Editing a minibinder against flagellar FliJ

The target is the flagellar FliJ protein from Betaproteobacteria.

Target sequence: MPRSFPFQTVLDLSRLRLDEAARALAKLLANEQASSRTLGMLERYRDEYQTRLTEAARNGISPGRWRNFQAFLGQLDGAIAQQRQALDASKRQSADGQKTWLERRGRTRAFDTLSERHRSSEERAEDRREQKRSDELSMNRFHSSRP

Starting binder: MSEPENMLEAAQMIDEFIKENKGKLNKKILDFLEKMALLIVEFLEALDKGDKKKAKKIFKEILKEARKAAKKKYKKDPKLKKLIKMIAKKLKKS

The two are predicted to dock like this:
């Protein structure tokens, strides 16, 4: 009788934990992408706003209106700085998630390799038992065929 | 009992411990047990292939992980503490 892989519980656990790490990484990467898109939109909006301000200044702009534009630009720059910090944090989280996923993938691959070697070893042991049984039957037939 | 047989028994003790306590173990303990089991089996495979240098390197890592486990983080679980002590006994015989 072939014996089951003696570390099957650990192998099954490693597969579940790998799946968990893969799902967690996918979520972190999606969050990073969303954060990057938000930053890009804010930066484009700031650049467009700066262009309009420059054009207004060339065409004559009241001091009060100029101060209002500068105040809003400052608020927008603050929002961009906050979003850059958020993106940096999300990148660190994604990097940590990738490290975890790679570690668990390595463990599962190692256990899969060991499981395959165990199966091959059990198959060779069974083949030796079958050959030994076959040899005994052949020896018995040899003696029986001799009058 | 030979050194490979003692280490195989240690890995099987870990597997049985996980099976018996599934659902009761936190993620940190499961990660430690999984890592320890893998290291032990890789050690046995290196010995089987005759790669004594690799086996010695892996054995040092097993000892390092066992020392970490003997520290405070796992002392609160009496079943885990007992398992670590039994594994340490098998390592010492090796």
């Amino acid at each position: 009788m072939p014996r089951s892989f003696p570390f099957q519980t650990v192998l099954d656990l490693s597969r579940l934990r790998l799946d968990e790490a893969a799902r967690a990484l996918a979520k972190l990467l999606a969050n990073e992408q969303a954060s990057s898109r938000t930053l890009g939109m804010l930066e484009r909006y700031r650049d467009e706003y700066q262009t309009r301000l420059t054009e207004a200044a060339r065409n004559g702009i009241s001091p009060g209106r100029w101060r209002n534009f500068q105040a809003f630009l400052g608020q927008l720059d603050g929002a961009i700085a906050q979003q850059r910090q958020a993106l940096d944090a999300s990148k660190r989280q994604s990097a940590d998630g990738q490290k975890t996923w790679l570690e668990r993938r390595g463990r599962t691959r190692a256990f899969d390799t060991l499981s395959e070697r165990h199966r091959s070893s059990e198959e060779r042991a069974e083949d030796r038992r079958e050959q030994k049984r076959s040899d005994e039957l052949s020896m018995n037939r040899f003696h029986s065929s001799r009058p | 009992m030979s050194e490979p047989e003692n280490m195989l028994e240690a890995a099987q003790m870990i597997d049985e411990f996980i099976k018996e306590n599934k659902g009761k173990l936190n993620k940190k303990i499961l990660d430690f047990l999984e890592k320890m089991a893998l290291l032990i089996v890789e050690f046995l495979e290196a010995l089987d292939k005759g790669d004594k240098k690799k086996a010695k390197k892996i054995f040092k890592e097993i000892l390092k992980e066992a020392r970490k486990a003997a520290k405070k983080k796992y002392k609160k679980d009496p079943k885990l503490k007992k398992l670590i002590k039994m594994i340490a006994k098998k390592l010492k015989k090796s």

All structures and effects here were computed, not measured by experiment.

1. The first mutant was D31I+L38K. Binder D31 formed salt bridges with target R17 and R107, while L38 packed against target R107, A110 and F111. The predicted effect on affinity was detrimental, and no reliable pose emerged. Removing an acid and adding a lysine beside arginines probably spoiled the charge match, though neither edit was tested alone.

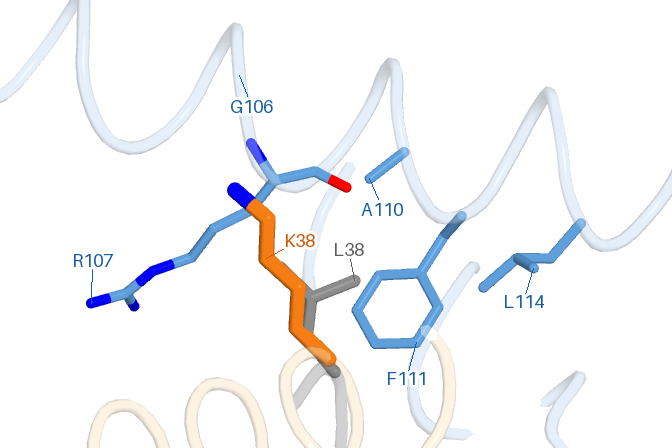
L38K laid onto the earlier pose, with the old side chain gray, the new one orange and target residues, including R107, A110 and F111, blue. In every panel, a dashed line is a polar contact in that particular model; only those that persist from model to model count as bonds in the text.

2. In Q12F+K27M, binder Q12 had rested on target P6 and F7, and K27 had only grazed target R17. The mutant was predicted to bind less readily. Its placement was uncertain, leaving no contacts to explain why.

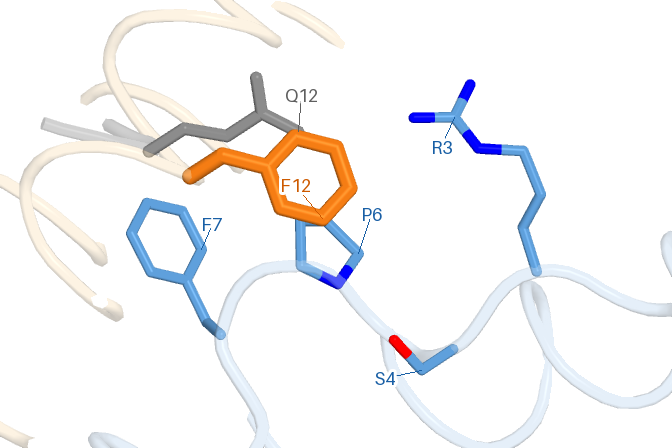
Q12F with target R3, S4, P6 and F7.

3. D15F+K27F changed K27 along with binder D15, which touched target F7 and hydrogen-bonded to T9 and the backbone of T9 and V10. The modelled binder appeared to bind less tightly, without settling into a dependable pose. Phenylalanine cannot make those side-chain hydrogen bonds, which may have contributed.

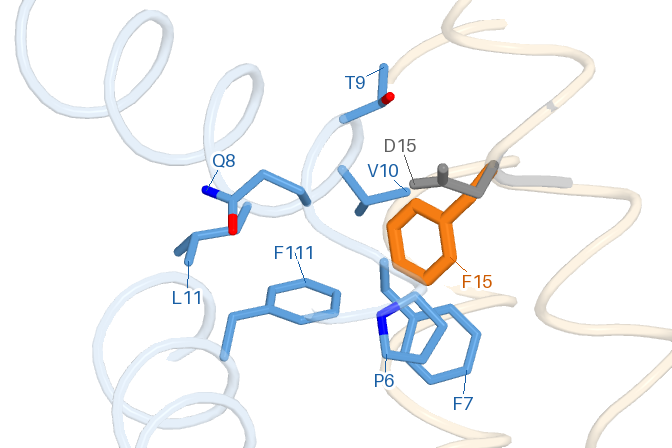
D15F laid onto the earlier pose, near target F7, T9 and V10.

4. K27N changed only the lysine at the edge of target R17. For predicted binding it was beneficial, and this mutant became the current lead. N27 hydrogen-bonded to R17, including through a backbone contact, and binder L30 and E34 now packed against that arginine. A neutral hydrogen-bond acceptor likely suited it better than another positive charge.

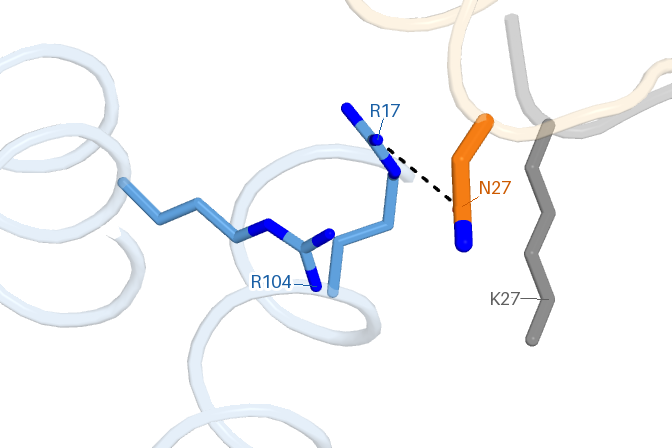
K27N with target R17 and R104.

5. L63K altered a helix 3 residue of the binder that had no lasting target contact. With it in place, the binder roughly matched the current lead in predicted binding, so it was not kept. The lysine also stayed clear of the target.

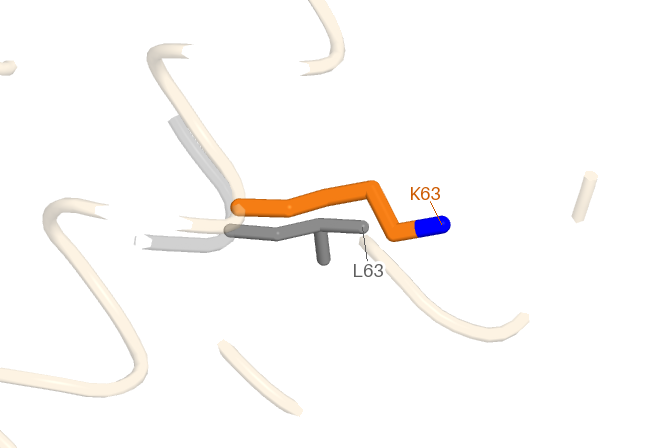
L63K, with no target residue close enough to draw.

6. D15E+L38I changed the binder's hydrogen-bonding partner for target T9 and V10, and its leucine against target R107, A110 and F111. The prediction was that the pair strengthened binding, and both edits were carried forward. E15 retained the hydrogen bonds and I38 the same neighbors, while binder I14 reached target F7 and N27 hydrogen-bonded to target R104. These conservative swaps may have improved the fit, but this mutant could not separate them.

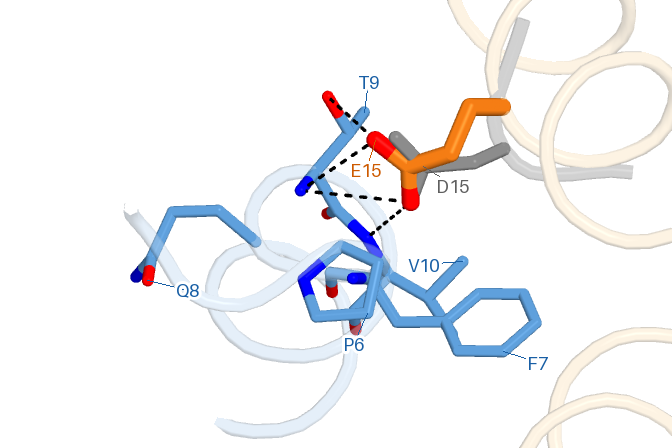
D15E with target F7, T9 and V10.

7. E34N replaced a binder glutamate that packed against target V10, S14, R17 and F111 and formed salt bridges with R17 and R107. The expected effect on affinity was severely detrimental, and no credible pose remained. Asparagine is shorter and uncharged, so it presumably could not bridge the arginines.

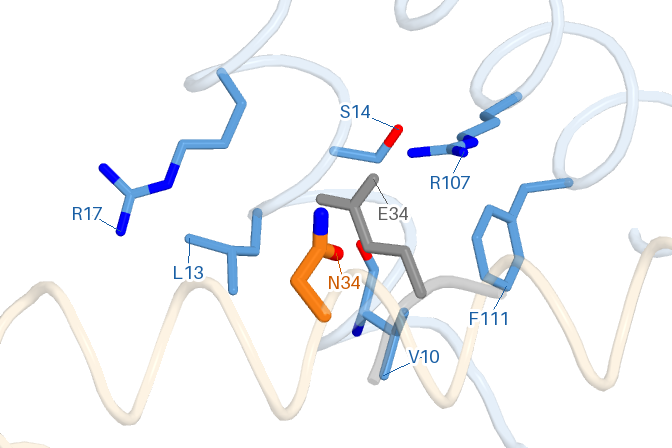
E34N with target S14, R17, R107 and F111.

8. L8E+E15D changed binder L8, by then without a steady contact, and reversed the edit at E15, which touched target F7 and hydrogen-bonded to T9 and V10. The mutant was predicted to bind more readily and became the current lead. E8 formed a salt bridge with target R3 and packed on P6, while binder M7 and A11 also reached P6. D15 held T9 but lost the backbone hydrogen bonds. A better grip on the target's N-terminal loop may have outweighed that loss.

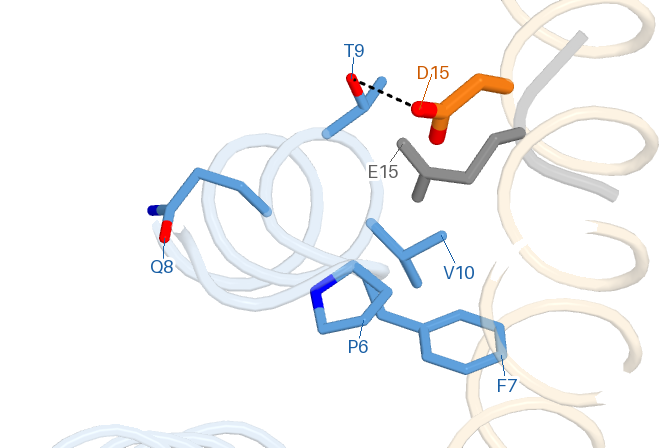
E15D with target F7, T9 and V10.

9. I38L restored the original leucine where binder I38 lay against target R107, A110, F111 and L114. In the model it appeared to bind less tightly, so isoleucine stayed. L38 missed L114, and binder M7 and E8 came off the N-terminal loop, although D15 regained its backbone hydrogen bonds. Isoleucine's branching probably seated the binder better, suggesting that L38I had helped in mutant 6.

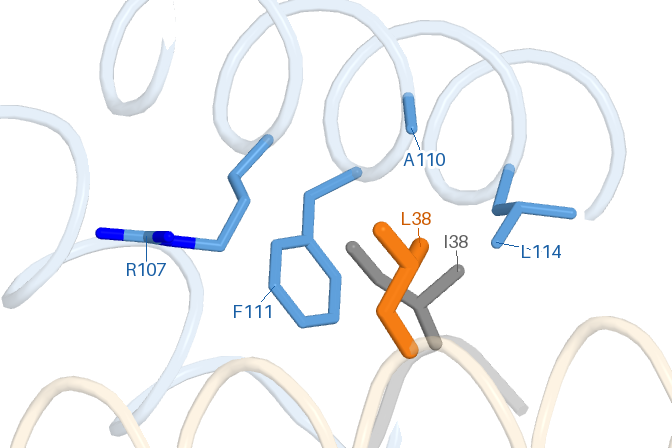
I38L with target R107, A110, F111 and L114.

10. N26T+A37G changed a binder loop residue with no steady contact and an alanine nestled against target F7 and F111. For predicted binding, the pair was very harmful. T26 remained off the interface, G37 hardly reached either ring, and binder M7 and E8 lost their packing on the loop. Losing the methyl group could have left a gap or loosened the helix, though N26T may also have mattered.

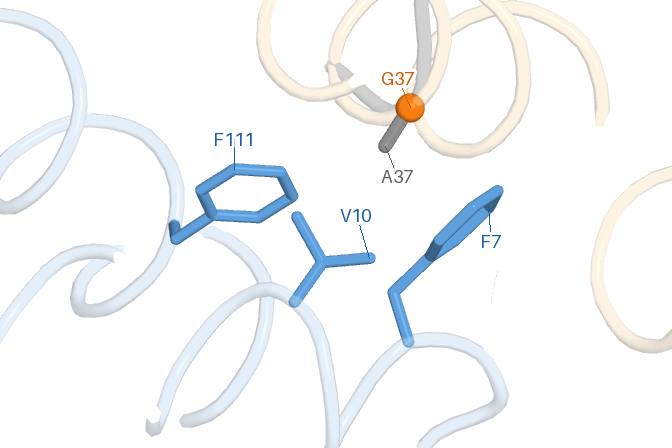
A37G with target F7, V10 and F111.

11. In K28D+V41G+K49A, binder K28 had no steady contact, V41 packed against target F5, F7 and L114, and K49 sat near the like-charged target R117. With these edits, the binder was predicted to outperform the current lead and replaced it. D28 and A49 made no steady contacts and G41 only brushed F7 and L114, but binder E45 now packed against L114 and R117. Less repulsion or a closer approach might explain the gain, though no edit was isolated.

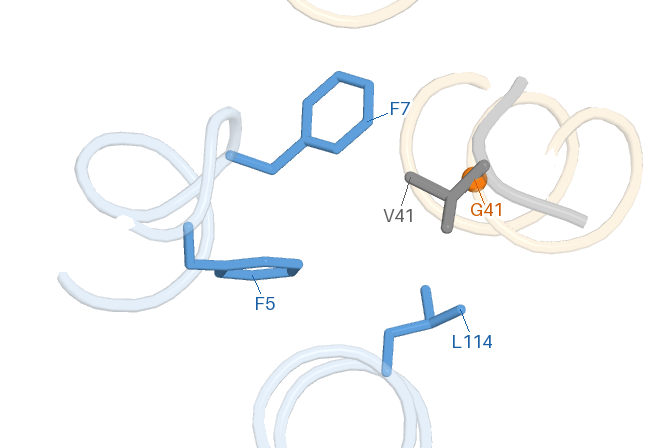
V41G with target F5, F7 and L114.

12. E34T+I38T changed the binder glutamate bridging target R17 and R107, plus the isoleucine on target R107, A110 and F111. The calculations suggested that this greatly weakened binding, and gave no trustworthy pose. Threonine lacks the charge of the first and much of the hydrophobic surface of the second, so both losses could have counted.

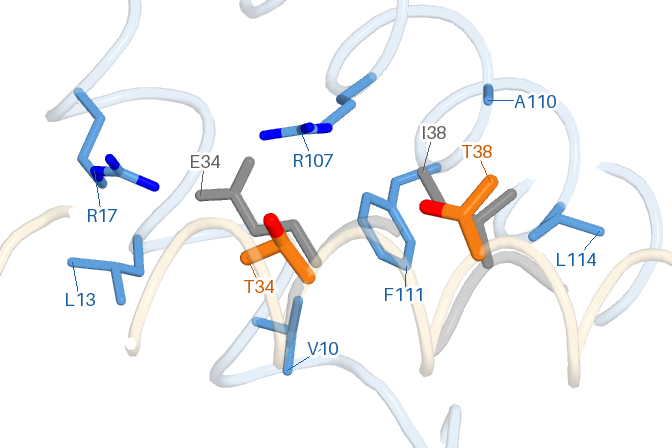
E34T+I38T with target R17, R107, A110 and F111.

13. M1K+A37G+L80V combined edits at binder M1 and L80, neither in steady contact, with removal of the methyl against target F7 and F111. The computed effect on affinity was detrimental. K1 and V80 stayed off the target, G37 again scarcely met the rings, and binder M7 and E8 again lost their loop packing. The resemblance to mutant 10 pointed to A37G, without proving it.

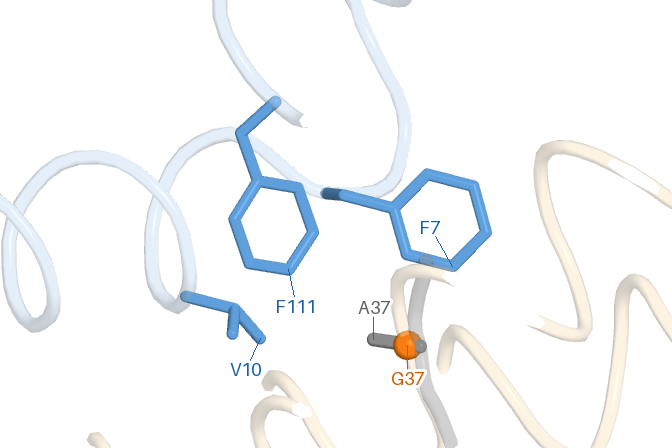
A37G with target F7, V10 and F111.

14. N27D+E34H changed binder N27, hydrogen-bonded to target R17 and R104, and E34, paired with target R17 and R107. The mutant was expected to bind far less readily and could not be placed with confidence. Histidine is mostly neutral, and an acid at 27 apparently could not make up for losing the one at 34.

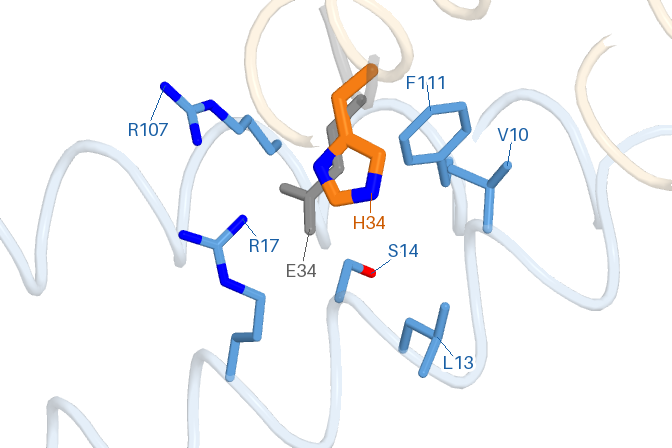
E34H with target S14, R17, R107 and F111.

15. In M7L+E42Q, binder M7 had packed on target P6 and F7, and E42 on target L114. The mutant appeared in the model to bind about as tightly, and the current lead stayed. L7 lost steady contact, Q42 still touched L114, and binder D15 regained a hydrogen bond to target T9. The methionine's packing and the charge at 42 both seemed dispensable, unless their effects cancelled.

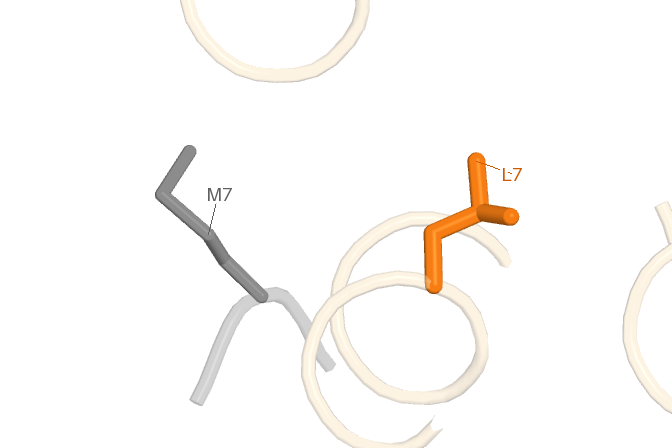
M7L, with the old binder laid onto the new pose and no target residue close enough to draw.

16. L30I+E34F changed binder L30, which rested on target R17, and the glutamate between target R17 and R107. For predicted binding, this was highly damaging. I30 touched L13 and R17, and F34 packed broadly against V10, L13, S14, R17, R107 and F111, but the salt bridges were gone, as was the loop packing of binder M7 and E8. Extra nonpolar contact seemingly could not replace charge pairing.

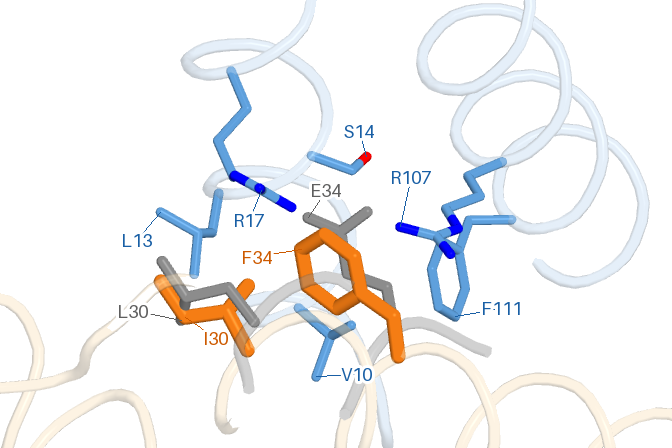
L30I+E34F with target L13, R17, R107 and F111.

The best design overall was mutant 11, carrying L8E+K27N+K28D+L38I+V41G+K49A relative to the start. It had a confidently modelled interface and was predicted to bind far better than the starting binder.

Final binder: MSEPENMEEAAQMIDEFIKENKGKLNNDILDFLEKMAILIGEFLEALDAGDKKKAKKIFKEILKEARKAAKKKYKKDPKLKKLIKMIAKKLKKS

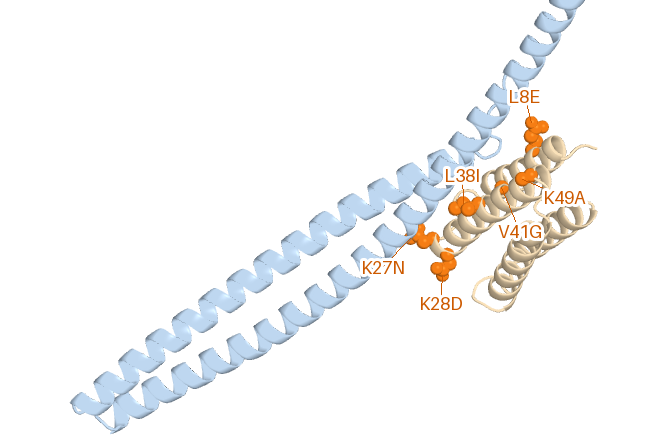
The final complex, with the target pale blue, the binder pale orange and side chains that differ from the start as orange spheres.

Above all, the predictions favored a binder that answers the target's arginines with acids and hydrogen-bond acceptors. The clearest case was binder E34 between target R17 and R107, since every mutant that replaced it fared far worse. Binder D31 paired with the same arginines, N27 hydrogen-bonded to R17 and R104, and E45 paired with R117.

On the target's nonpolar surface, the predictions favored isoleucine over leucine at binder position 38, against A110 and F111, and alanine at 37, against F7 and F111. Binder M7, E8 and A11 covered the loop at target P6 and F7, while an acid at 15 sat against T9. The designs predicted to bind worse suggested avoiding any loss of charge at 34 and probably glycine at 37, although glycine was accommodated at 41. Lysines facing the target's arginines also looked best avoided.